Designing a Minibinder for a Putative Adenylate Cyclase

The target is a putative adenylate cyclase from Bacillota, possibly just one domain of the protein. The binder is a helical chain of 72 residues.

Target sequence: MKELEVKVLNIDKEEIQERLKSIGAELVKKEYQVNTIFDTEDRIIKNEHKGYLRIREKRDLLNNKTEYIFTLKKNLSSEKVRKNVEIETKVDNKDALTEILKHLKLDIKHSGSKERISYKYDDILFEIDTWDEDTYPYPYLEIEVNKEEDLERAIELLNLNREDVTDKSLDQLRREVGLGGL

Starting binder: SSERNLRLFEAGRAEVLRALRRGESARTIVRMVKRLRDEYGKGNPEIRAKVRRLQRFALRVLRERAAREAAQ

The two are predicted to dock like this:
Amino acid sequence: MKELEVKVLNIDKEEIQERLKSIGAELVKKEYQVNTIFDTEDRIIKNEHKGYLRIREKRDLLNNKTEYIFTLKKNLSSEKVRKNVEIETKVDNKDALTEILKHLKLDIKHSGSKERISYKYDDILFEIDTWDEDTYPYPYLEIEVNKEEDLERAIELLNLNREDVTDKSLDQLRREVGLGGL
Amino acid sequence: SSERNLRLFEAGRAEVLRALRRGESARTIVRMVKRLRDEYGKGNPEIRAKVRRLQRFALRVLRERAAREAAQ
């Protein structure tokens, strides 16, 4: 279970992987994803729920298996606690689900492809994400940890520039580079 | 050659800086920087490092620009 996640911008994929290998990190996953976001014409899920509705096609490149995952994410705010709700299930017929959503006036707002290469070192998960250019033009690294001290350790182990570390969402990053919201 | 590519990269870098000063859009700046990486950075770690520094600087300028516009 992860407690903290950050993105590290301005990476060089080759150099980051060399550093991960040199510290003894293990390659644990290589996958290709197609991520399709659905919403109403008014973008109710994005604007009112601060979330998204997504069908993710995952192609595991190490074992050549494909699965489809349907996810609803919502940001539930309260005076005392901020909470994200993430509800997720596997789907065996992506085309049928897409038709169901369309009849409920939930249309495709964005579809993008991503390669993800994942390395593990102790309890630290490193994910190198490369999107298609229209979704995001630069590869970045995600670091997932259970404790803040492990995040600091990851930054030191890979000699990362702290200026490049951010907790911004992909949607926020896209706006910074002149792309629209998702 | 490596030396020619460095000279061409530096000329392109100067154009990015001029475009930033002219107030060109974020999308234009991002596209210019990406083009420099794609044309001159393959097989050249020194140029890729320079591109990353340029990109970091450009993003900082664009963030400051957005913050000033939001405050108006």
């Amino acid at each position: 279970m992860k407690e903290l996640e950050v993105k590290v911008l301005n990476i060089d994929k080759e150099e980051i992987q060399e550093r991960l290998k040199s510290i003894g990190a293990e390659l644990v996953k290589k996958e290709y994803q197609v991520n399709t976001i659905f919403d109403t014409e008014d973008r109710i899920i994005k604007n009112e729920h601060k979330g998204y509705l997504r069908i993710r096609e995952k192609r595991d490149l190490l074992n050549n298996k494909t699965e489809y995952i349907f996810t609803l994410k919502k940001n539930l705010s309260s005076e005392k606690v901020r909470k994200n709700v993430e509800i997720e299930t596997k789907v065996d017929n992506k085309d049928a689900l897409t038709e169901i959503l369309k009849h409920l006036k939930l249309d495709i707002k964005h579809s993008g492809s991503k390669e993800r290469i994942s390395y593990k070192y102790d309890d630290i998960l490193f994910e190198i994400d490369t999107w298609d250019e229209d979704t995001y033009p630069y590869p970045y690294l995600e670091i997932e940890v259970n404790k803040e001290e492990d995040l600091e350790r990851a930054i030191e182990l890979l000699n990362l520039n702290r200026e490049d570390v951010t907790d911004k969402s992909l949607d926020q990053l896209r706006r910074e580079v002149g792309l629209g919201g998702l | 050659s490596s030396e020619r590519n460095l000279r061409l990269f530096e000329a392109g870098r100067a154009e990015v800086l001029r475009a930033l000063r002219r107030g060109e859009s974020a999308r234009t700046i991002v596209r210019m920087v990406k083009r420099l990486r794609d044309e001159y950075g393959k097989g050249n770690p020194e140029i890729r490092a320079k591109v990353r520094r340029l990109q970091r600087f450009a993003l900082r300028v664009l963030r400051e620009r957005a913050a000033r516009e939001a405050a108006q």

The site spans target helices and loops. It includes acidic residues such as D12, E15, E133 and D164, and the less polar P137, Y138 and V177. Every structure and outcome discussed here is computed rather than measured.

Problem: How would binding to the target shift if the starting binder took on L59F?

Solution: It would probably strengthen greatly. The start has no reliable modelled position on the target, whereas the variant settles with F59, in helix 3, against target Y138 and V177. The larger aromatic side chain plausibly fills this hydrophobic patch better than leucine. L59F becomes the current lead.

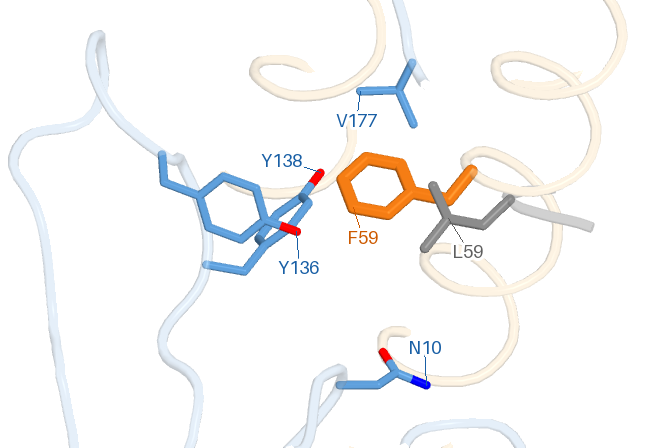
L59F near target Y138 and V177, with the old side chain gray, the new one orange and target residues blue. Only one of the repeated predictions is pictured each time, with dashes for its possible hydrogen bonds; the text follows the consensus of the predictions, so the two can differ.

Problem: Does R52K reduce the binder's predicted affinity for the target?

Solution: Yes, sharply. R52, in helix 3, lies against target N10, I11 and D12, makes a backbone hydrogen bond with N10, and forms salt bridges with D12 and E15. Lysine keeps only the E15 bridge. In this setting, arginine's broad guanidinium group seems better able to serve several partners. The lead stands.

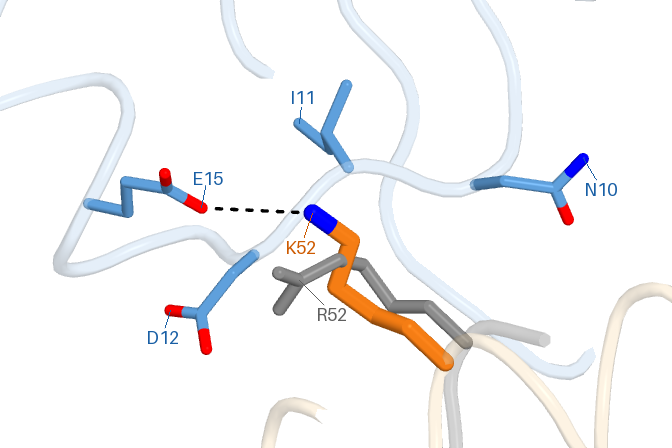
R52K beside target N10, I11, D12 and E15.

Problem: Would V30A leave the binder binding any differently from the current lead?

Solution: Yes, more weakly, by prediction. Alanine at this helix 2 position still touches target P137 and Y138, but valine's backbone hydrogen bond with Y138 is gone. Binder A26 picks up such a bond, while binder V33 and K34 lose contact with target Y138 and E133. The smaller side chain appears to let the helix resettle, here at a net cost. We keep the lead.

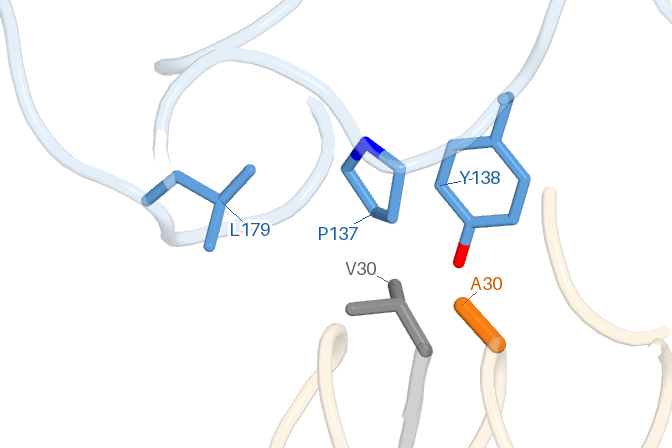
V30A beside target P137, Y138 and L179.

Problem: Would swapping the current lead for the R48K/R56N variant improve our hit?

Solution: No, the prediction is a large setback. In the lead, these helix 3 arginines form salt bridges, R48 with target D12 and R56 with target D164. The variant finds no dependable placement. Lysine shortens one positive side chain and asparagine removes the other charge, but this round cannot divide the blame.

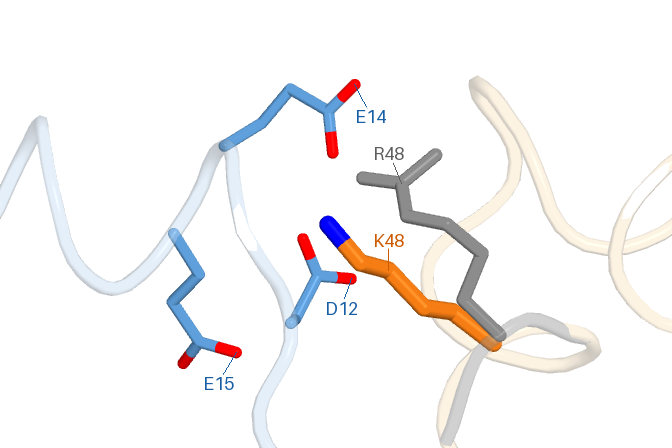
R48K, overlaid on the lead's pose, near target D12, E14 and E15.

Problem: How would binding shift if the binder took on R22A?

Solution: It would probably not shift. Position 22, in helix 1, makes no lasting target contact as either arginine or alanine, so there is apparently little to lose. The substitution is not carried forward.

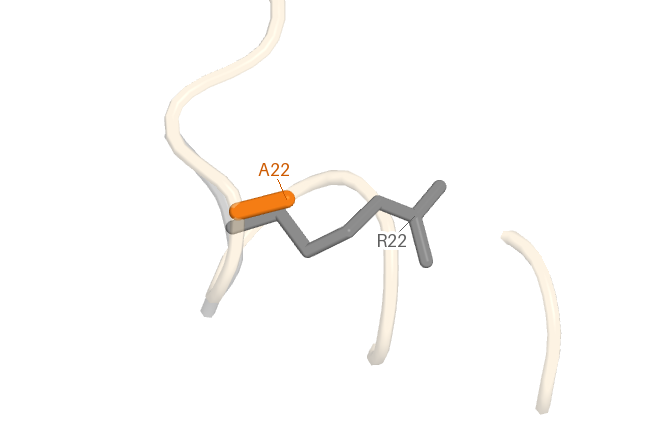
R22A, with no target residue close enough to draw.

Problem: Does V33G/K34Y reduce predicted affinity?

Solution: Yes, heavily. In the lead's helix 2, V33 rests on target Y138 and K34 on target E133, and the variant cannot be placed with confidence. Glycine removes a hydrophobic side chain and tends to loosen helices, while tyrosine removes a positive charge near an acid. Either could be responsible, and both are dropped.

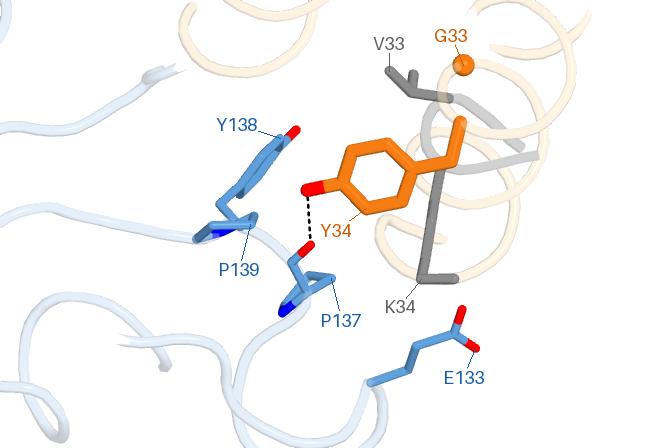
V33G/K34Y near target E133, P137, Y138 and P139.

Problem: Would A26T/V33F bind any differently from the current lead?

Solution: Yes, it is expected to bind far more weakly. Binder A26, in helix 2, sits against target G178 and L179, and V33 against target Y138. With both enlarged, no clear pose emerges. Crowding is a reasonable guess, though neither change is tested alone. The lead stays.

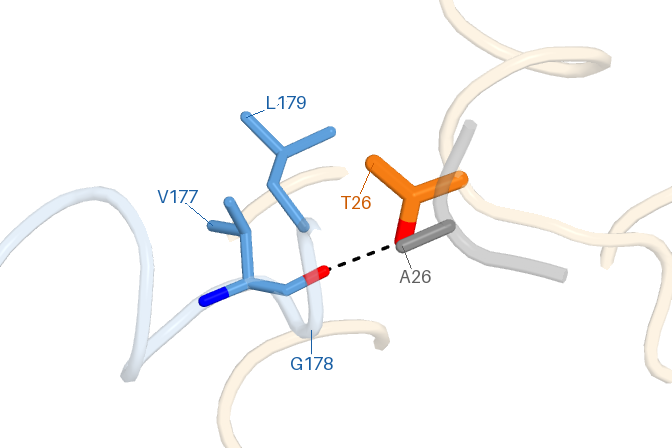
A26T near target V177, G178 and L179.

Problem: Would swapping the current lead for the R52Y variant improve our hit?

Solution: No, it is a major predicted setback. The model no longer settles on a binding position. Tyrosine is bulky and uncharged, so it cannot replace arginine's salt bridges with target D12 and E15, which may explain the loss.

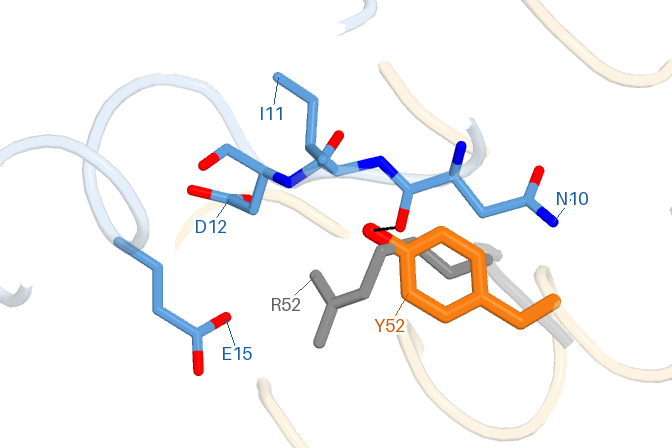
R52Y beside target N10, I11, D12 and E15.

Problem: How would binding shift if the binder took on E15D?

Solution: It would probably stay about the same. This is the binder's own E15, in helix 1, and neither it nor the shorter aspartate engages the target steadily. The lead is unchanged.

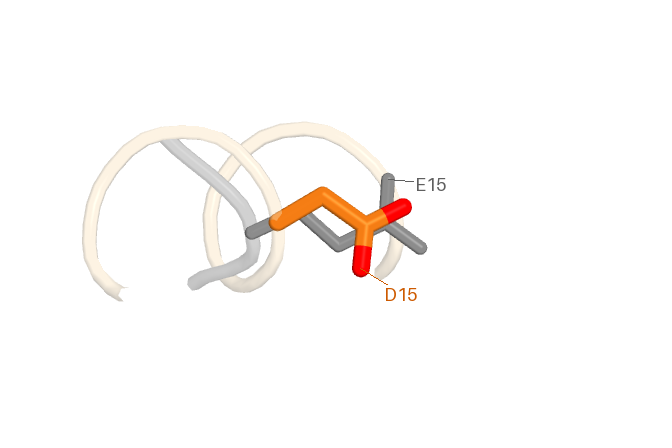
Binder substitution E15D, with no target residue close enough to draw.

Problem: Does R48H reduce predicted affinity?

Solution: Yes, by a wide margin. R48 both touches target D12 and pairs with its charge, whereas the histidine variant has no trustworthy pose. Histidine is shorter and mostly neutral, suggesting that this position needs reach, positive charge or both. R48 stays.

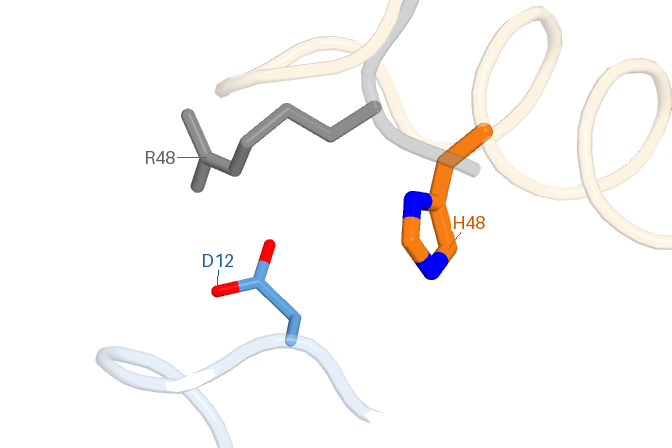
R48H near target D12.

Problem: Would R56Q bind any differently from the current lead?

Solution: Yes, much more weakly in the model. Glutamine is polar but cannot form R56's salt bridge with target D164, and the variant's placement becomes uncertain. Since nothing else changes, this round points to R56 itself as important, and we retain it.

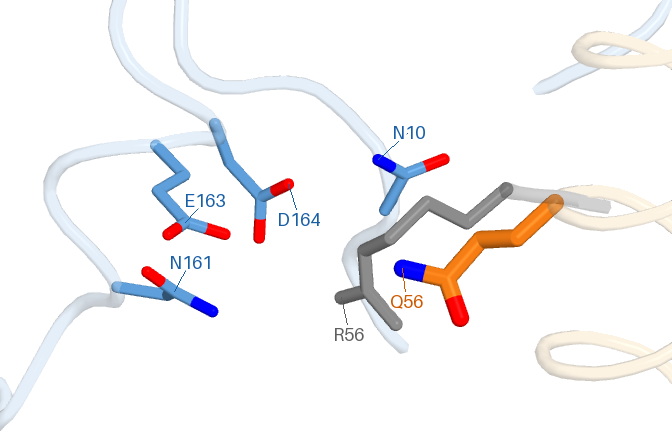
R56Q near target N10, N161, E163 and D164.

Problem: Would swapping the current lead for the V30A/R52K variant improve our hit?

Solution: Yes, the prediction is an improvement, although each substitution loses on its own. A30 still touches target P137 and Y138. The backbone hydrogen bond with Y138 passes to binder A26, which moves from target G178 and L179 to V177. K52 gives up arginine's packing and its bridge with target D12, but keeps the N10 backbone bond and the E15 bridge, despite lying near the positive target R19.

Meanwhile, binder R37 gains a salt bridge with target D12, and binder R27 escapes the like charge of target R174. The pair may permit a small repositioning that neither achieves alone. Both join F59 in the current lead.

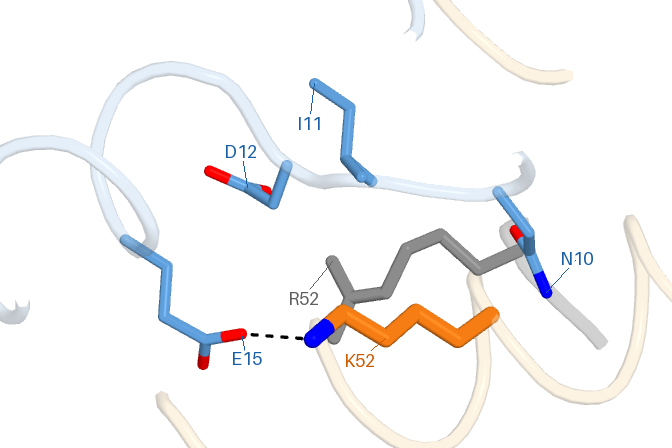
R52K, from the V30A/R52K variant, beside target N10, I11, D12 and E15.

Problem: How would binding shift if the binder took on R56E/R63E?

Solution: It would likely weaken severely. In helix 3, R56 pairs with target D164, and R63 with target E176 despite the nearby target K168. The variant has no convincing pose. Reversing both charges sets acid against acid, a likely source of repulsion, so the arginines remain.

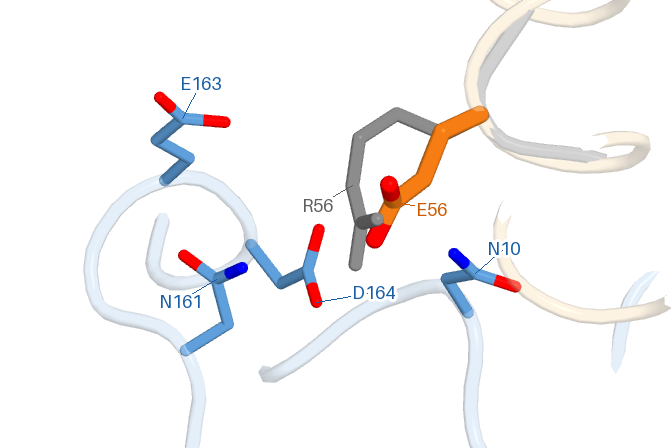
R56E, overlaid on the lead's pose, near target N10, N161, E163 and D164.

Problem: Does Q55G/R63L reduce predicted affinity?

Solution: Yes, substantially. Q55, in helix 3, lies against target N10 and Y138, and glycine has no side chain to offer them. Leucine cannot reproduce R63's salt bridge with target E176. The model loses a definite placement, through one change or both, and the lead holds.

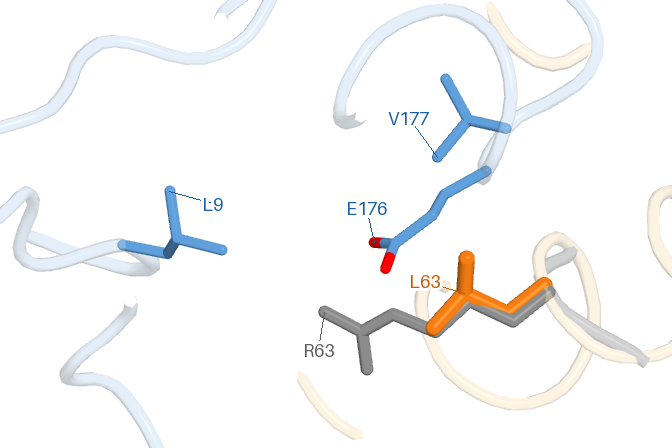
R63L, overlaid on the lead's pose, near target L9, E176 and V177.

Problem: Would Q55A/R56K bind any differently from the current lead?

Solution: Yes, it is predicted to bind far more weakly, with no settled pose. Alanine suits a helix and lysine stays positive, yet that is not enough. The cause could be lost packing on target N10 and Y138, poorer reach to target D164, or both. Neither substitution is kept.

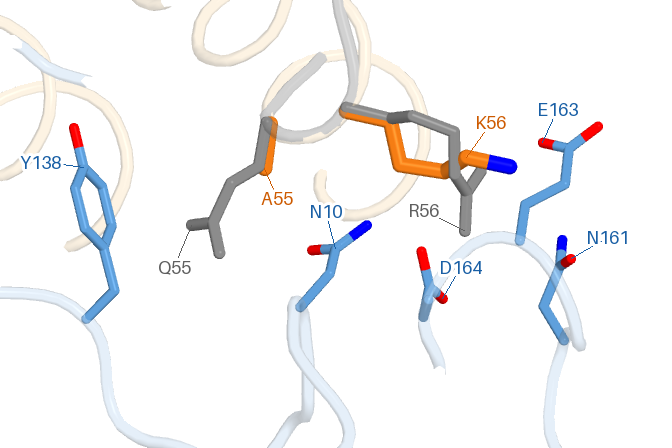
Q55A/R56K, overlaid on the lead's pose, near target N10, Y138 and D164.

Problem: Would swapping the current lead for the A30I/K52L variant improve our hit?

Solution: No, it is a predicted setback. I30 adds contact with target L179 and a backbone hydrogen bond with Y138, but binder A26 loses its own Y138 bond and its V177 contact. L52 lies along target N10, I11 and D12 without lysine's N10 bond or E15 bridge, and binder R27 loses its bridge with target D134. The added packing seems not to repay these losses.

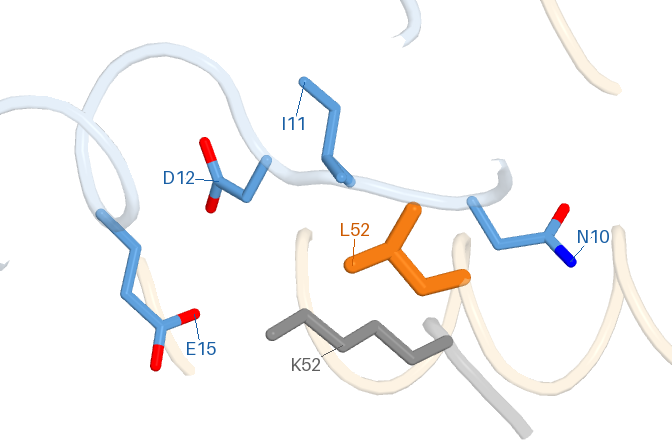
K52L beside target N10, I11, D12 and E15.

The best design overall is therefore V30A/R52K/L59F, with a confidently modelled interface and far stronger predicted binding than the start.

Final binder: SSERNLRLFEAGRAEVLRALRRGESARTIARMVKRLRDEYGKGNPEIRAKVKRLQRFAFRVLRERAAREAAQ

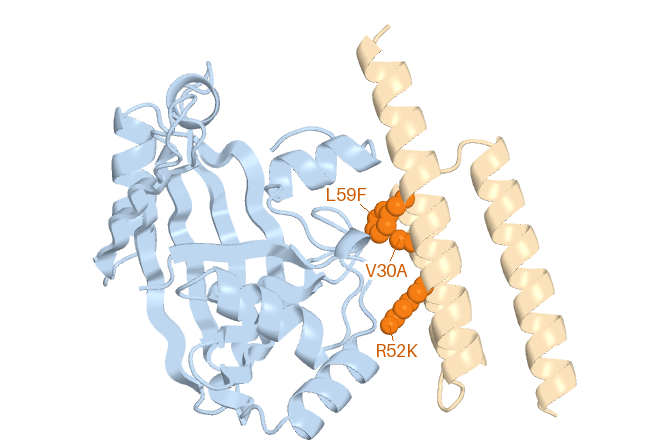
The final complex, with the target pale blue, the binder pale orange and the substituted side chains as orange spheres.

What does this target want? The predictions favor helices 2 and 3 meeting at target Y138 and V177, with aromatic F59 on both, Q55 and L62 alongside, and small A26 and A30 close in. Around that core they favor long positive side chains facing target acids: R48 and K52 at E15, R56 at D164, R63 at E176, R37 at D12 and E14, R27 at D134 and R31 at E133. Single substitutions support F59, R48, R56 and a positive charge at 52, while the rest are inferred from paired changes or contacts alone.

The predictions disfavor neutralizing or reversing the helix 3 charges, and the variants that put glycine in the contacting helices fare poorly. The two helix 1 changes make little difference. Finally, positions 30 and 52 are best judged together, since alanine and lysine are favored there only as a pair.